# Mutating a nanobody against a BlaI/MecI/CopY family transcriptional regulator

The target is a BlaI/MecI/CopY family transcriptional regulator from Thalassobacter.

Target sequence: MPTAAKLRALLKAMEEDLGFTDWPEHSKDIYYALQLLSEDGQHASLAELKKHKLTAEIAYPTLFRGLQKLIEEGKIRRVGTARSGLYEVVGDSSSD

Starting nanobody, numbered sequentially along the chain: QVQLVETGGGSVQAGDSLTLSCAASERSSRIQLVGWYRQVPGKEREPVAALLVRRDMINYADSVEGRFTISRDNAKNTMYLRMSSLKPEDTAVYYCAAFVVYRGNNPRLYWGQGTQVTVSS

The predicted pose of the binder on its target:
């Protein structure tokens, strides 16, 4: 069983347990991939997303629209300028 | 915010067993999906084992299936990885990771600091 399929199955089951699955499928995969890539406070790059097991098969226009949607909803933000290709997940402010 | 602390790493011989622990600072009811990842220097972190808490649904990487067992103790907010029949290729830094949900928020991923496991021939 490919590792990406196993991970996706667990994440899908988690979403069902939480009772919330209204996000477009690719937006959820992008959100999870960014978090998995953001080890030790490093920002995730678009290049890394294109290679990550959860997002590698997402066509670039779809990946870009998913990133824009997540930014619009305040779930992620760009680091620096839009051309930097770096993203971070918006942290919970309660952790200051 | 949750803190995850791994313990139990060390140096052992091929064929030995070792149990890793991951203690969480948050109640297990907020912890949704927990897992172990490992990383060899110069390579990407790879998943080893994962447990979806509410369903007790468990997945293992093919390379460790049959040798490693993930489990948890809710009373102690602790997750375990029992590693048996260890091989030199299991040498890595092992990280605990968890998706946690705080009230009104989306799942967020948290990582531990890592614990070294070294397996000698």
């Amino acid at each position: 069983m490919p590792t990406a399929a196993k991970l996706r199955a667990l994440l899908k089951a988690m979403e069902e347990d939480l009772g919330f699955t209204d996000w477009p499928e690719h937006s959820k995969d992008i959100y999870y991939a960014l978090q998995l890539l953001s080890e030790d406070g490093q920002h995730a790059s678009l290049a890394e997303l294109k290679k990550h097991k959860l997002t590698a098969e997402i066509a670039y226009p779809t990946l870009f629209r998913g990133l824009q949607k997540l930014i619009e909803e305040g779930k992620i933000r760009r680091v620096g300028t839009a051309r930097s290709g770096l993203y971070e997940v918006v942290g919970d402010s309660s952790s200051d | 915010q949750v803190q995850l602390v791994e313990t139990g790493g060390g140096s052992v011989q091929a064929g030995d067993s070792l149990t890793l622990s991951c203690a969480a600072s948050e109640r297990s009811s907020r912890i949704q999906l927990v897992g172990w990842y490992r990383q060899v220097p110069g390579k990407e972190r790879e998943p080893v084992a994962a447990l979806l808490v509410r369903r007790d649904m468990i997945n293992y990487a093919d390379s460790v299936e049959g040798r490693f067992t993930i489990s948890r103790d809710n009373a102690k907010n602790t997750m375990y990885l029992r590693m048996s029949s260890l091989k030199p290729e299991d040498t890595a830094v092992y990280y605990c990771a968890a998706f946690v949900v705080y009230r009104g928020n989306n799942p967020r991923l948290y990582w531990g600091q890592g614990t070294q496991v070294t397996v000698s021939s």

All structures and changes in binding described here are computed, and none has been checked by experiment.

## Leu52Ile + Arg108Glu

Leu52Ile + Arg108Glu is predicted to bind far more weakly than the parent sequence, initially the starting nanobody. In the parent, Leu52 in CDR2 rests against target Ala13 and Met14. Arg108 in CDR3 touches target Val89 and hydrogen-bonds to Gln35 and the Val90 backbone. The variant cannot be placed reliably on the target, and either the altered branching or the charge reversal could be responsible.

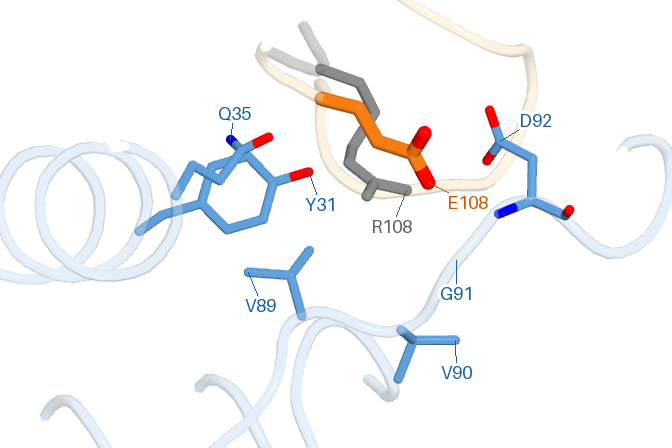
Arg108Glu overlaid on the parent pose near target Gln35, Val89 and Val90, with the old side chain gray, the new one orange and target residues blue. Dashes in these pictures mark polar contacts in a single prediction; the discussion ignores those that don't recur across predictions.

## Gly104Arg

Gly104Arg ranks worse than the parent. This CDR3 glycine has no consistent contact with the target, and the variant's binding mode is uncertain, so contacts do not explain the drop.

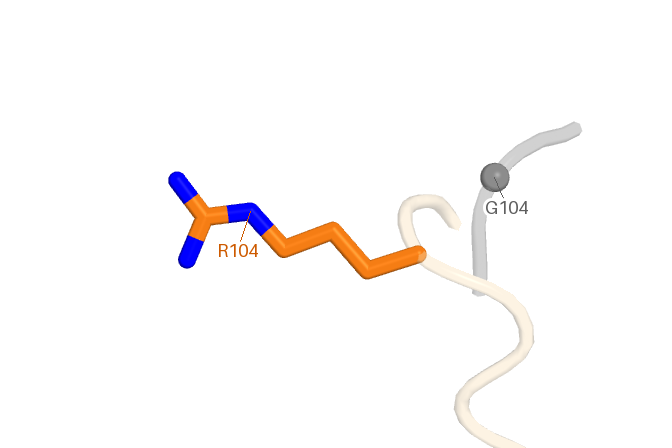
Gly104Arg, with no target residue near enough to draw.

## Gln32Arg

With Gln32Arg, predicted affinity is much lower. Gln32 in CDR1 lies against target Met14 and Leu18. No dependable pose emerges for arginine, whose long, charged side chain may be hard to accommodate beside these nonpolar residues.

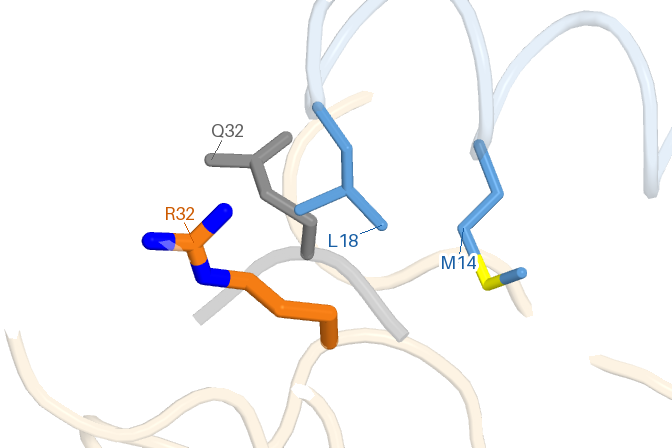
Gln32Arg beside target Met14 and Leu18.

## Arg55Asn + Asn105Leu

Arg55Asn + Asn105Leu ranks far worse. Arg55 in CDR2 forms salt bridges with target Glu16 and Asp17 and a hydrogen bond to the Ala13 backbone, while Asn105 in CDR3 has no stable partner. The new pose is unresolved. Losing the positive charge is a plausible cause, though the pair is not separated.

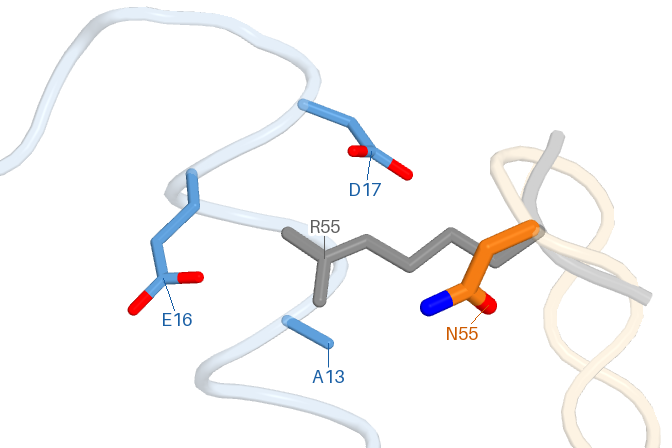
Arg55Asn superimposed on the parent pose by target Ala13, Glu16 and Asp17.

## Met57Glu

Met57Glu lowers predicted affinity sharply. The CDR2 methionine covers target Ala9 and Leu10, and the variant has no trustworthy placement. Burying a carboxylate against nonpolar side chains would cost it its water without supplying a partner.

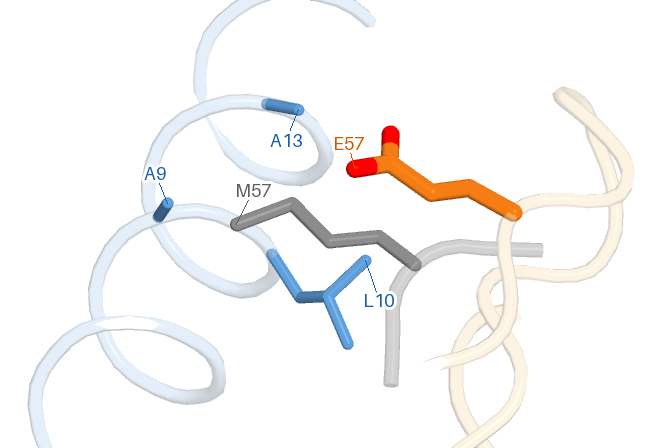
Met57Glu near target Ala9, Leu10 and Ala13.

## Leu33Ala

The Leu33Ala variant is predicted to bind much more weakly. Leu33 in CDR1 meets target Leu10 and Met14. The variant's pose is uncertain, but trimming leucine to a methyl group probably leaves this hydrophobic patch poorly filled.

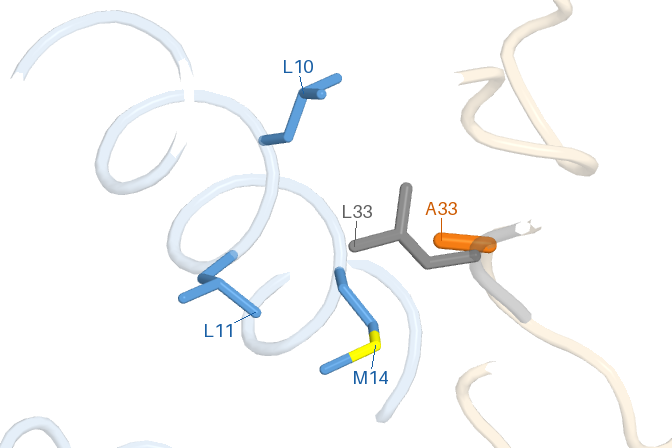
Leu33Ala laid onto the parent pose near target Leu10, Leu11 and Met14.

## Ala50Asn + Arg55Trp + Asn105Phe + Pro107Tyr

Together, Ala50Asn + Arg55Trp + Asn105Phe + Pro107Tyr rank far worse. In the parent, Ala50 in CDR2 grazes target Leu10, and Pro107 in CDR3 contacts target Met14, Leu18 and Gln35. The variant gives up the charge of binder Arg55 and adds three bulky aromatics. With no reliable pose, the loss cannot be traced to one mutation.

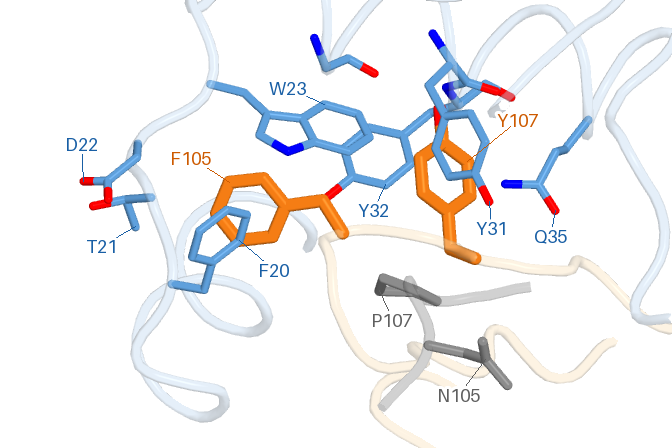
Asn105Phe + Pro107Tyr overlaid on the parent pose around target Phe20, Trp23, Tyr31 and Gln35.

## Leu52Asp

Predicted affinity falls steeply with Leu52Asp. A short acid replaces the leucine that covers target Ala13 and Met14, and no convincing complex results. The likely costs are lost hydrophobic contact and repulsion from nearby target Asp17.

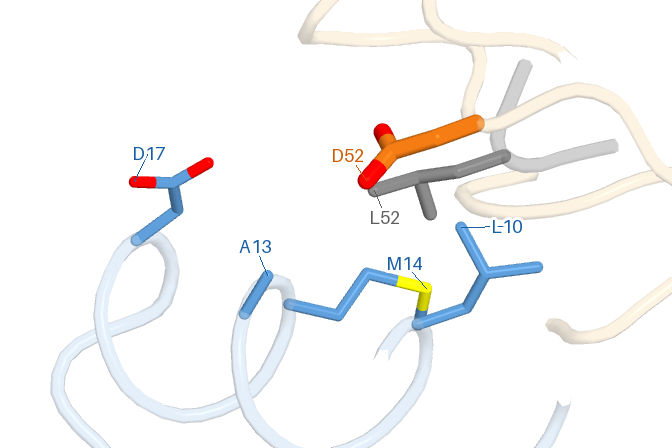
Leu52Asp among target Leu10, Ala13, Met14 and Asp17.

## Asn105Phe + Leu109Thr

Asn105Phe + Leu109Thr ranks far below the parent. Leu109 in CDR3 sits against target Gln35 and Leu36, and its backbone hydrogen-bonds to Gln35. The smaller, more polar threonine may cover this surface less well. However, the pose is unclear, and phenylalanine at binder position 105 could also contribute.

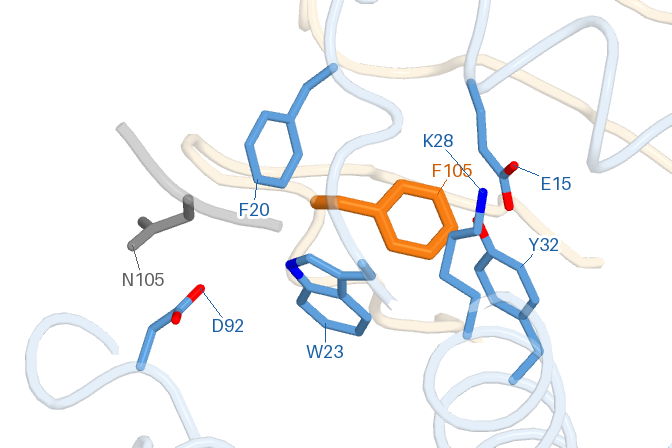
Asn105Phe superimposed on the parent pose near target Phe20, Trp23 and Lys28.

## Asn59Leu + Arg108Tyr

Asn59Leu + Arg108Tyr is predicted to bind more weakly. Asn59 in CDR2 touches target Lys6 and Leu10 and hydrogen-bonds to the Lys6 backbone, which a leucine side chain cannot do. Binder Arg108 also loses its hydrogen-bonding guanidinium group. The variant's placement is doubtful, and neither mutation can be singled out.

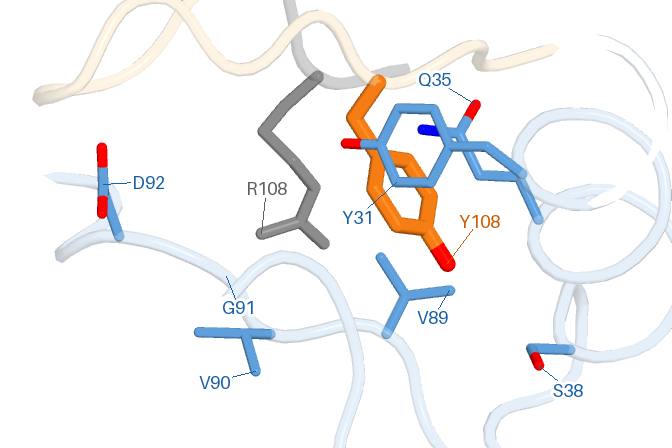
Arg108Tyr near target Gln35, Val89 and Gly91.

## Pro107Leu

With Pro107Leu, predicted affinity is much higher, and this variant becomes the parent sequence. Proline touches target Met14 and Leu18. Leucine keeps Leu18 and reaches the rings of Phe20 and Tyr31, while its backbone retains the hydrogen bond to Gln35 and adds one to Tyr31. Unlike proline, leucine has a backbone NH to donate, so both main chain and side chain may contribute.

The rest of the interface adjusts too. Binder Met57, Phe99 and Tyr102 gain contact with target Ala13, Gln35 and Gly91, respectively. Binder Arg54 loses its hydrogen bond to the target Asp17 backbone, and Arg45 and Arg55 fit less closely against target Glu39 and Asp17.

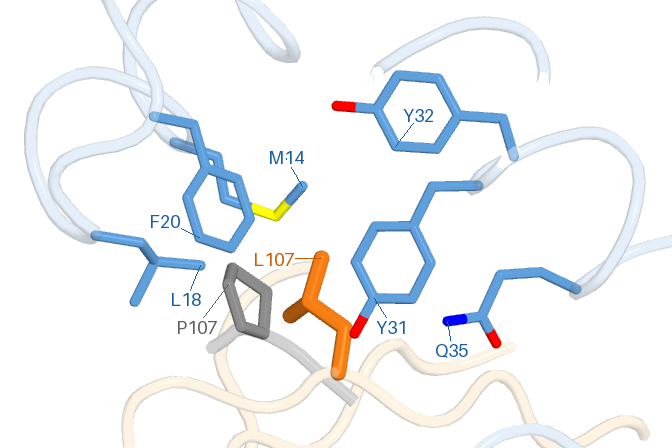
Pro107Leu among target Leu18, Phe20, Tyr31 and Gln35.

## Ala50Tyr + Leu52Lys

Ala50Tyr + Leu52Lys ranks far worse than the new parent. Binder Ala50 only brushes target Leu7 and Leu10, and Leu52 covers Ala13 and Met14. The variant has no dependable pose. Tyrosine may crowd the target helix, and lysine may bring charge onto a nonpolar surface.

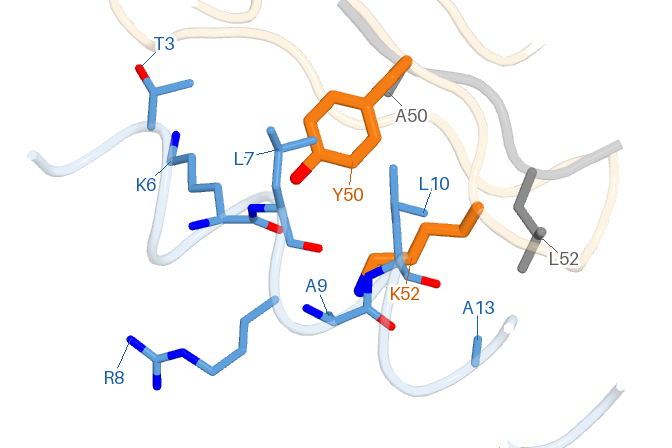
Ala50Tyr + Leu52Lys overlaid on the parent pose near target Leu7, Leu10 and Ala13.

## Gly104Arg + Leu107Ile

Gly104Arg + Leu107Ile is predicted to bind more tightly, and both mutations are carried forward. Binder position 104 hydrogen-bonds to target Lys75 through its backbone both before and after the change. Ile107 keeps the backbone bonds to target Tyr31 and Gln35 and still touches Tyr31, but loses Leu18 and Phe20.

These contacts do not account for the gain. Gly104Arg alone ranked worse in the starting nanobody, so its effect may depend on the surrounding loop.

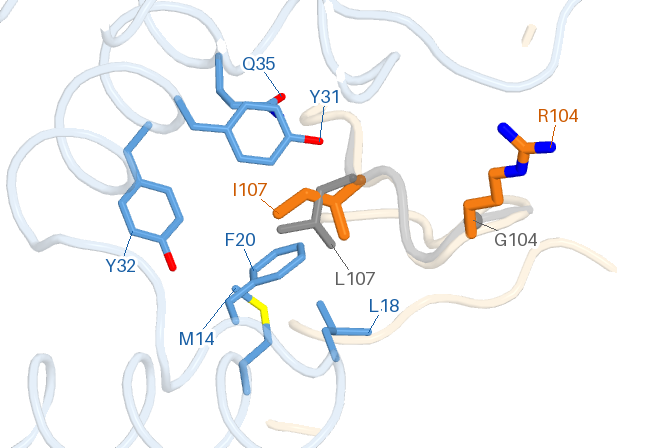
Gly104Arg + Leu107Ile, with target Leu18, Phe20, Tyr31 and Gln35 drawn.

## Ser28Met + Gln32Ala + Ile107Leu + Arg108Tyr

Ser28Met + Gln32Ala + Ile107Leu + Arg108Tyr ranks better and becomes the parent sequence. In CDR1, position 28 stays without a lasting target contact, and Ala32 touches target Met14 as glutamine did. The restored Leu107 spans target Met14, Leu18, Phe20 and Tyr31 with its backbone bonds intact.

Binder Arg108 now only skims the target, whereas Tyr108 settles against Val89 and Gly91. Broader nonpolar contact from CDR3 may explain the gain, but no mutation is isolated. Arg108Tyr ranked worse earlier, when it came with Asn59Leu and the arginine still made hydrogen bonds.

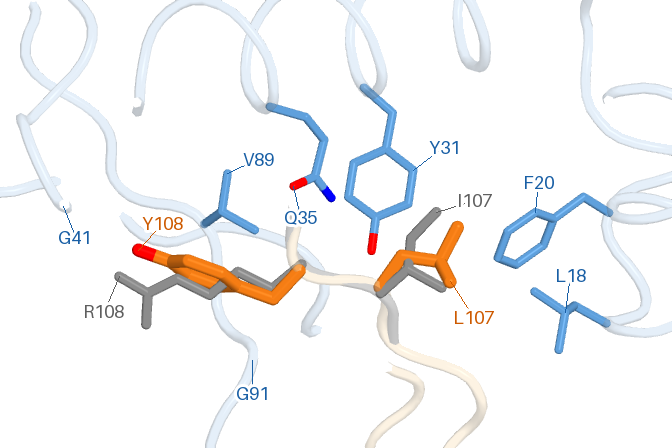
Ile107Leu + Arg108Tyr near target Leu18, Phe20, Tyr31, Val89 and Gly91.

## Leu52His + Arg55Val

Predicted affinity is far lower for Leu52His + Arg55Val, which yields no reliable pose. Binder Leu52 here contacts target Leu10, Ala13 and Met14, a surface probably ill suited to polar histidine. Valine cannot reproduce the salt bridges to target Glu16 and Asp17. Either loss could matter.

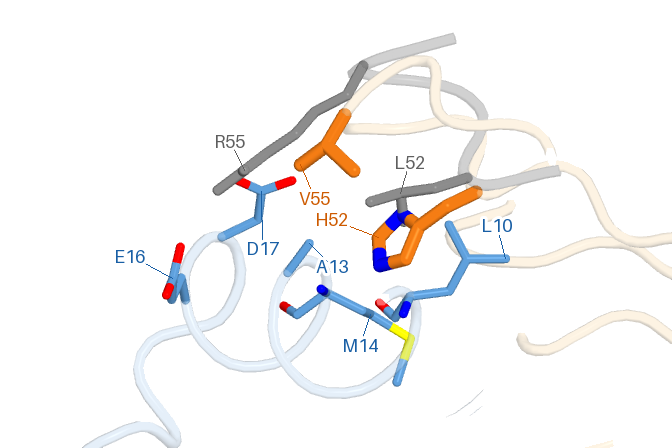
Leu52His + Arg55Val laid onto the parent pose along target Leu10, Met14, Glu16 and Asp17.

## Tyr102Phe + Asn106Gly

Tyr102Phe + Asn106Gly ranks much worse. Both lie in CDR3, where Phe102 preserves tyrosine's contacts with target Gly91 and Asp92. Asn106 hydrogen-bonds to target Lys75 and the backbones of Gly74 and Val90, but glycine merely grazes Tyr31 and Lys75. The loss of this network is the likelier cause, and new hydrogen bonds from binder Asn59 and Asp62 to target Thr3 do not appear to compensate.

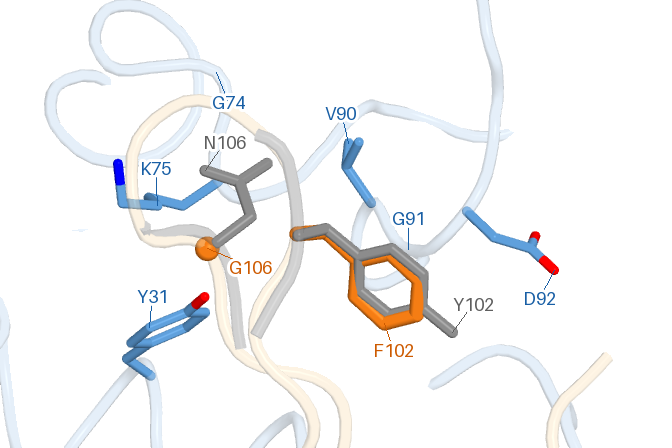
Tyr102Phe + Asn106Gly near target Gly74, Lys75, Val90, Gly91 and Asp92.

## Leu33Phe + Tyr102Trp

Leu33Phe + Tyr102Trp is predicted to bind far more weakly. Binder Trp102 still meets target Gly91 and Asp92, while Phe33 contacts Leu10 instead of Met14. Elsewhere, binder Arg55 loses its hydrogen bond to target Ala13, and Phe99 loses touch with target Tyr32. The larger rings may unsettle the fit, although their effects are not separated.

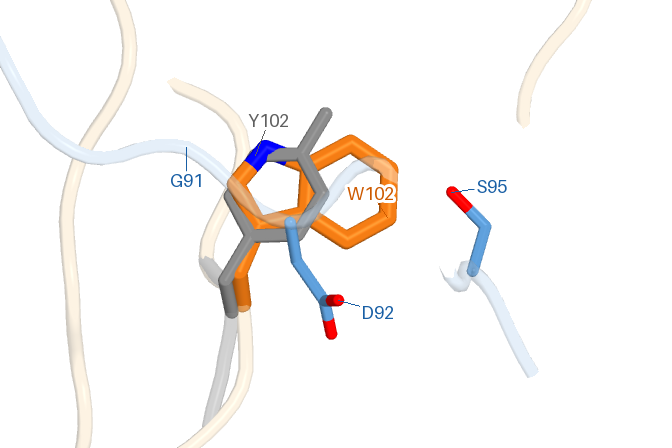
Tyr102Trp beside target Gly91, Asp92 and Ser95.

## Tyr108Asp

Tyr108Asp ranks worse, leaving the parent unchanged. Tyrosine lies against target Val89 and Gly91, whereas aspartate makes only glancing contact with these and Gln35. This single mutation suggests that the ring's coverage is useful here, and nearby target Asp92 may also disfavor an acid.

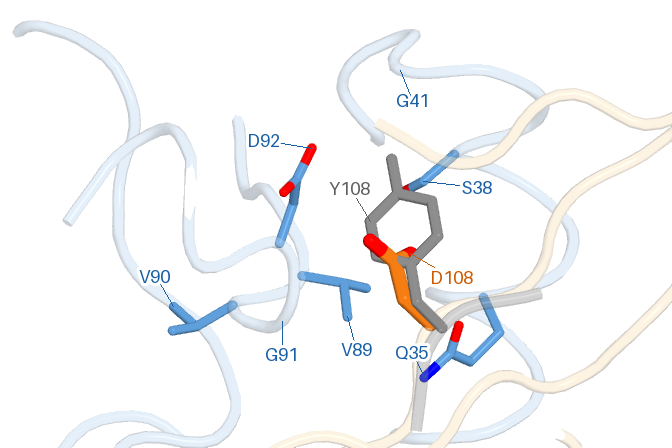
Tyr108Asp near target Gln35, Val89, Gly91 and Asp92.

## The resulting design and what the target wants

The best design carries Ser28Met + Gln32Ala + Gly104Arg + Pro107Leu + Arg108Tyr. It ranks far better than the starting nanobody, and its interface is predicted with confidence.

Final sequence: QVQLVETGGGSVQAGDSLTLSCAASERMSRIALVGWYRQVPGKEREPVAALLVRRDMINYADSVEGRFTISRDNAKNTMYLRMSSLKPEDTAVYYCAAFVVYRRNNLYLYWGQGTQVTVSS

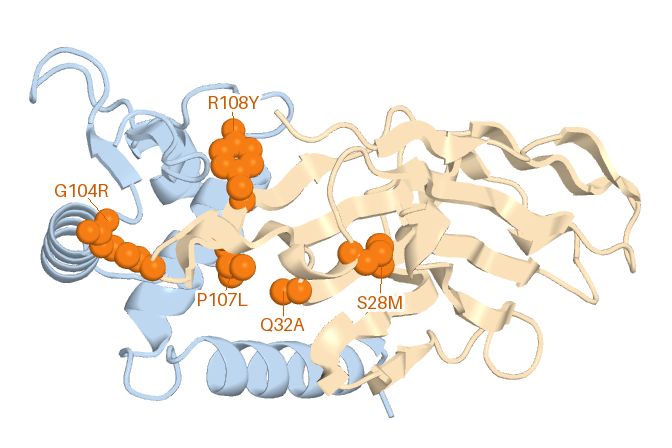
The final complex, with the target pale blue, the binder pale orange and side chains that differ from the start as orange spheres.

The predictions favor well-fitted nonpolar side chains over the target's Leu10, Ala13 and Met14, supplied by binder Leu33, Leu52 and Met57. In CDR3, the clearest gain comes from leucine at 107, which reaches target Leu18, Phe20 and Tyr31 and bonds through its backbone. Binder Phe99, Tyr108 and Leu109 extend the coverage toward target Tyr32, Val89 and Leu36.

Among polar contacts, the predictions favor keeping binder Arg55 opposite target Glu16 and Asp17, and Asn106 beside target Gly74, Lys75 and Val90. Both are replaced only alongside other mutations, so that evidence is less direct.

They disfavor arginine at binder position 32, acids at 52, 57 and 108, and shrinking Leu33. Extra bulk at 33 or 50 also fares poorly, though only in combinations. Finally, Gly104Arg and Arg108Tyr each appear in both a worse and a better variant, so such mutations are best judged together with the sequence around them.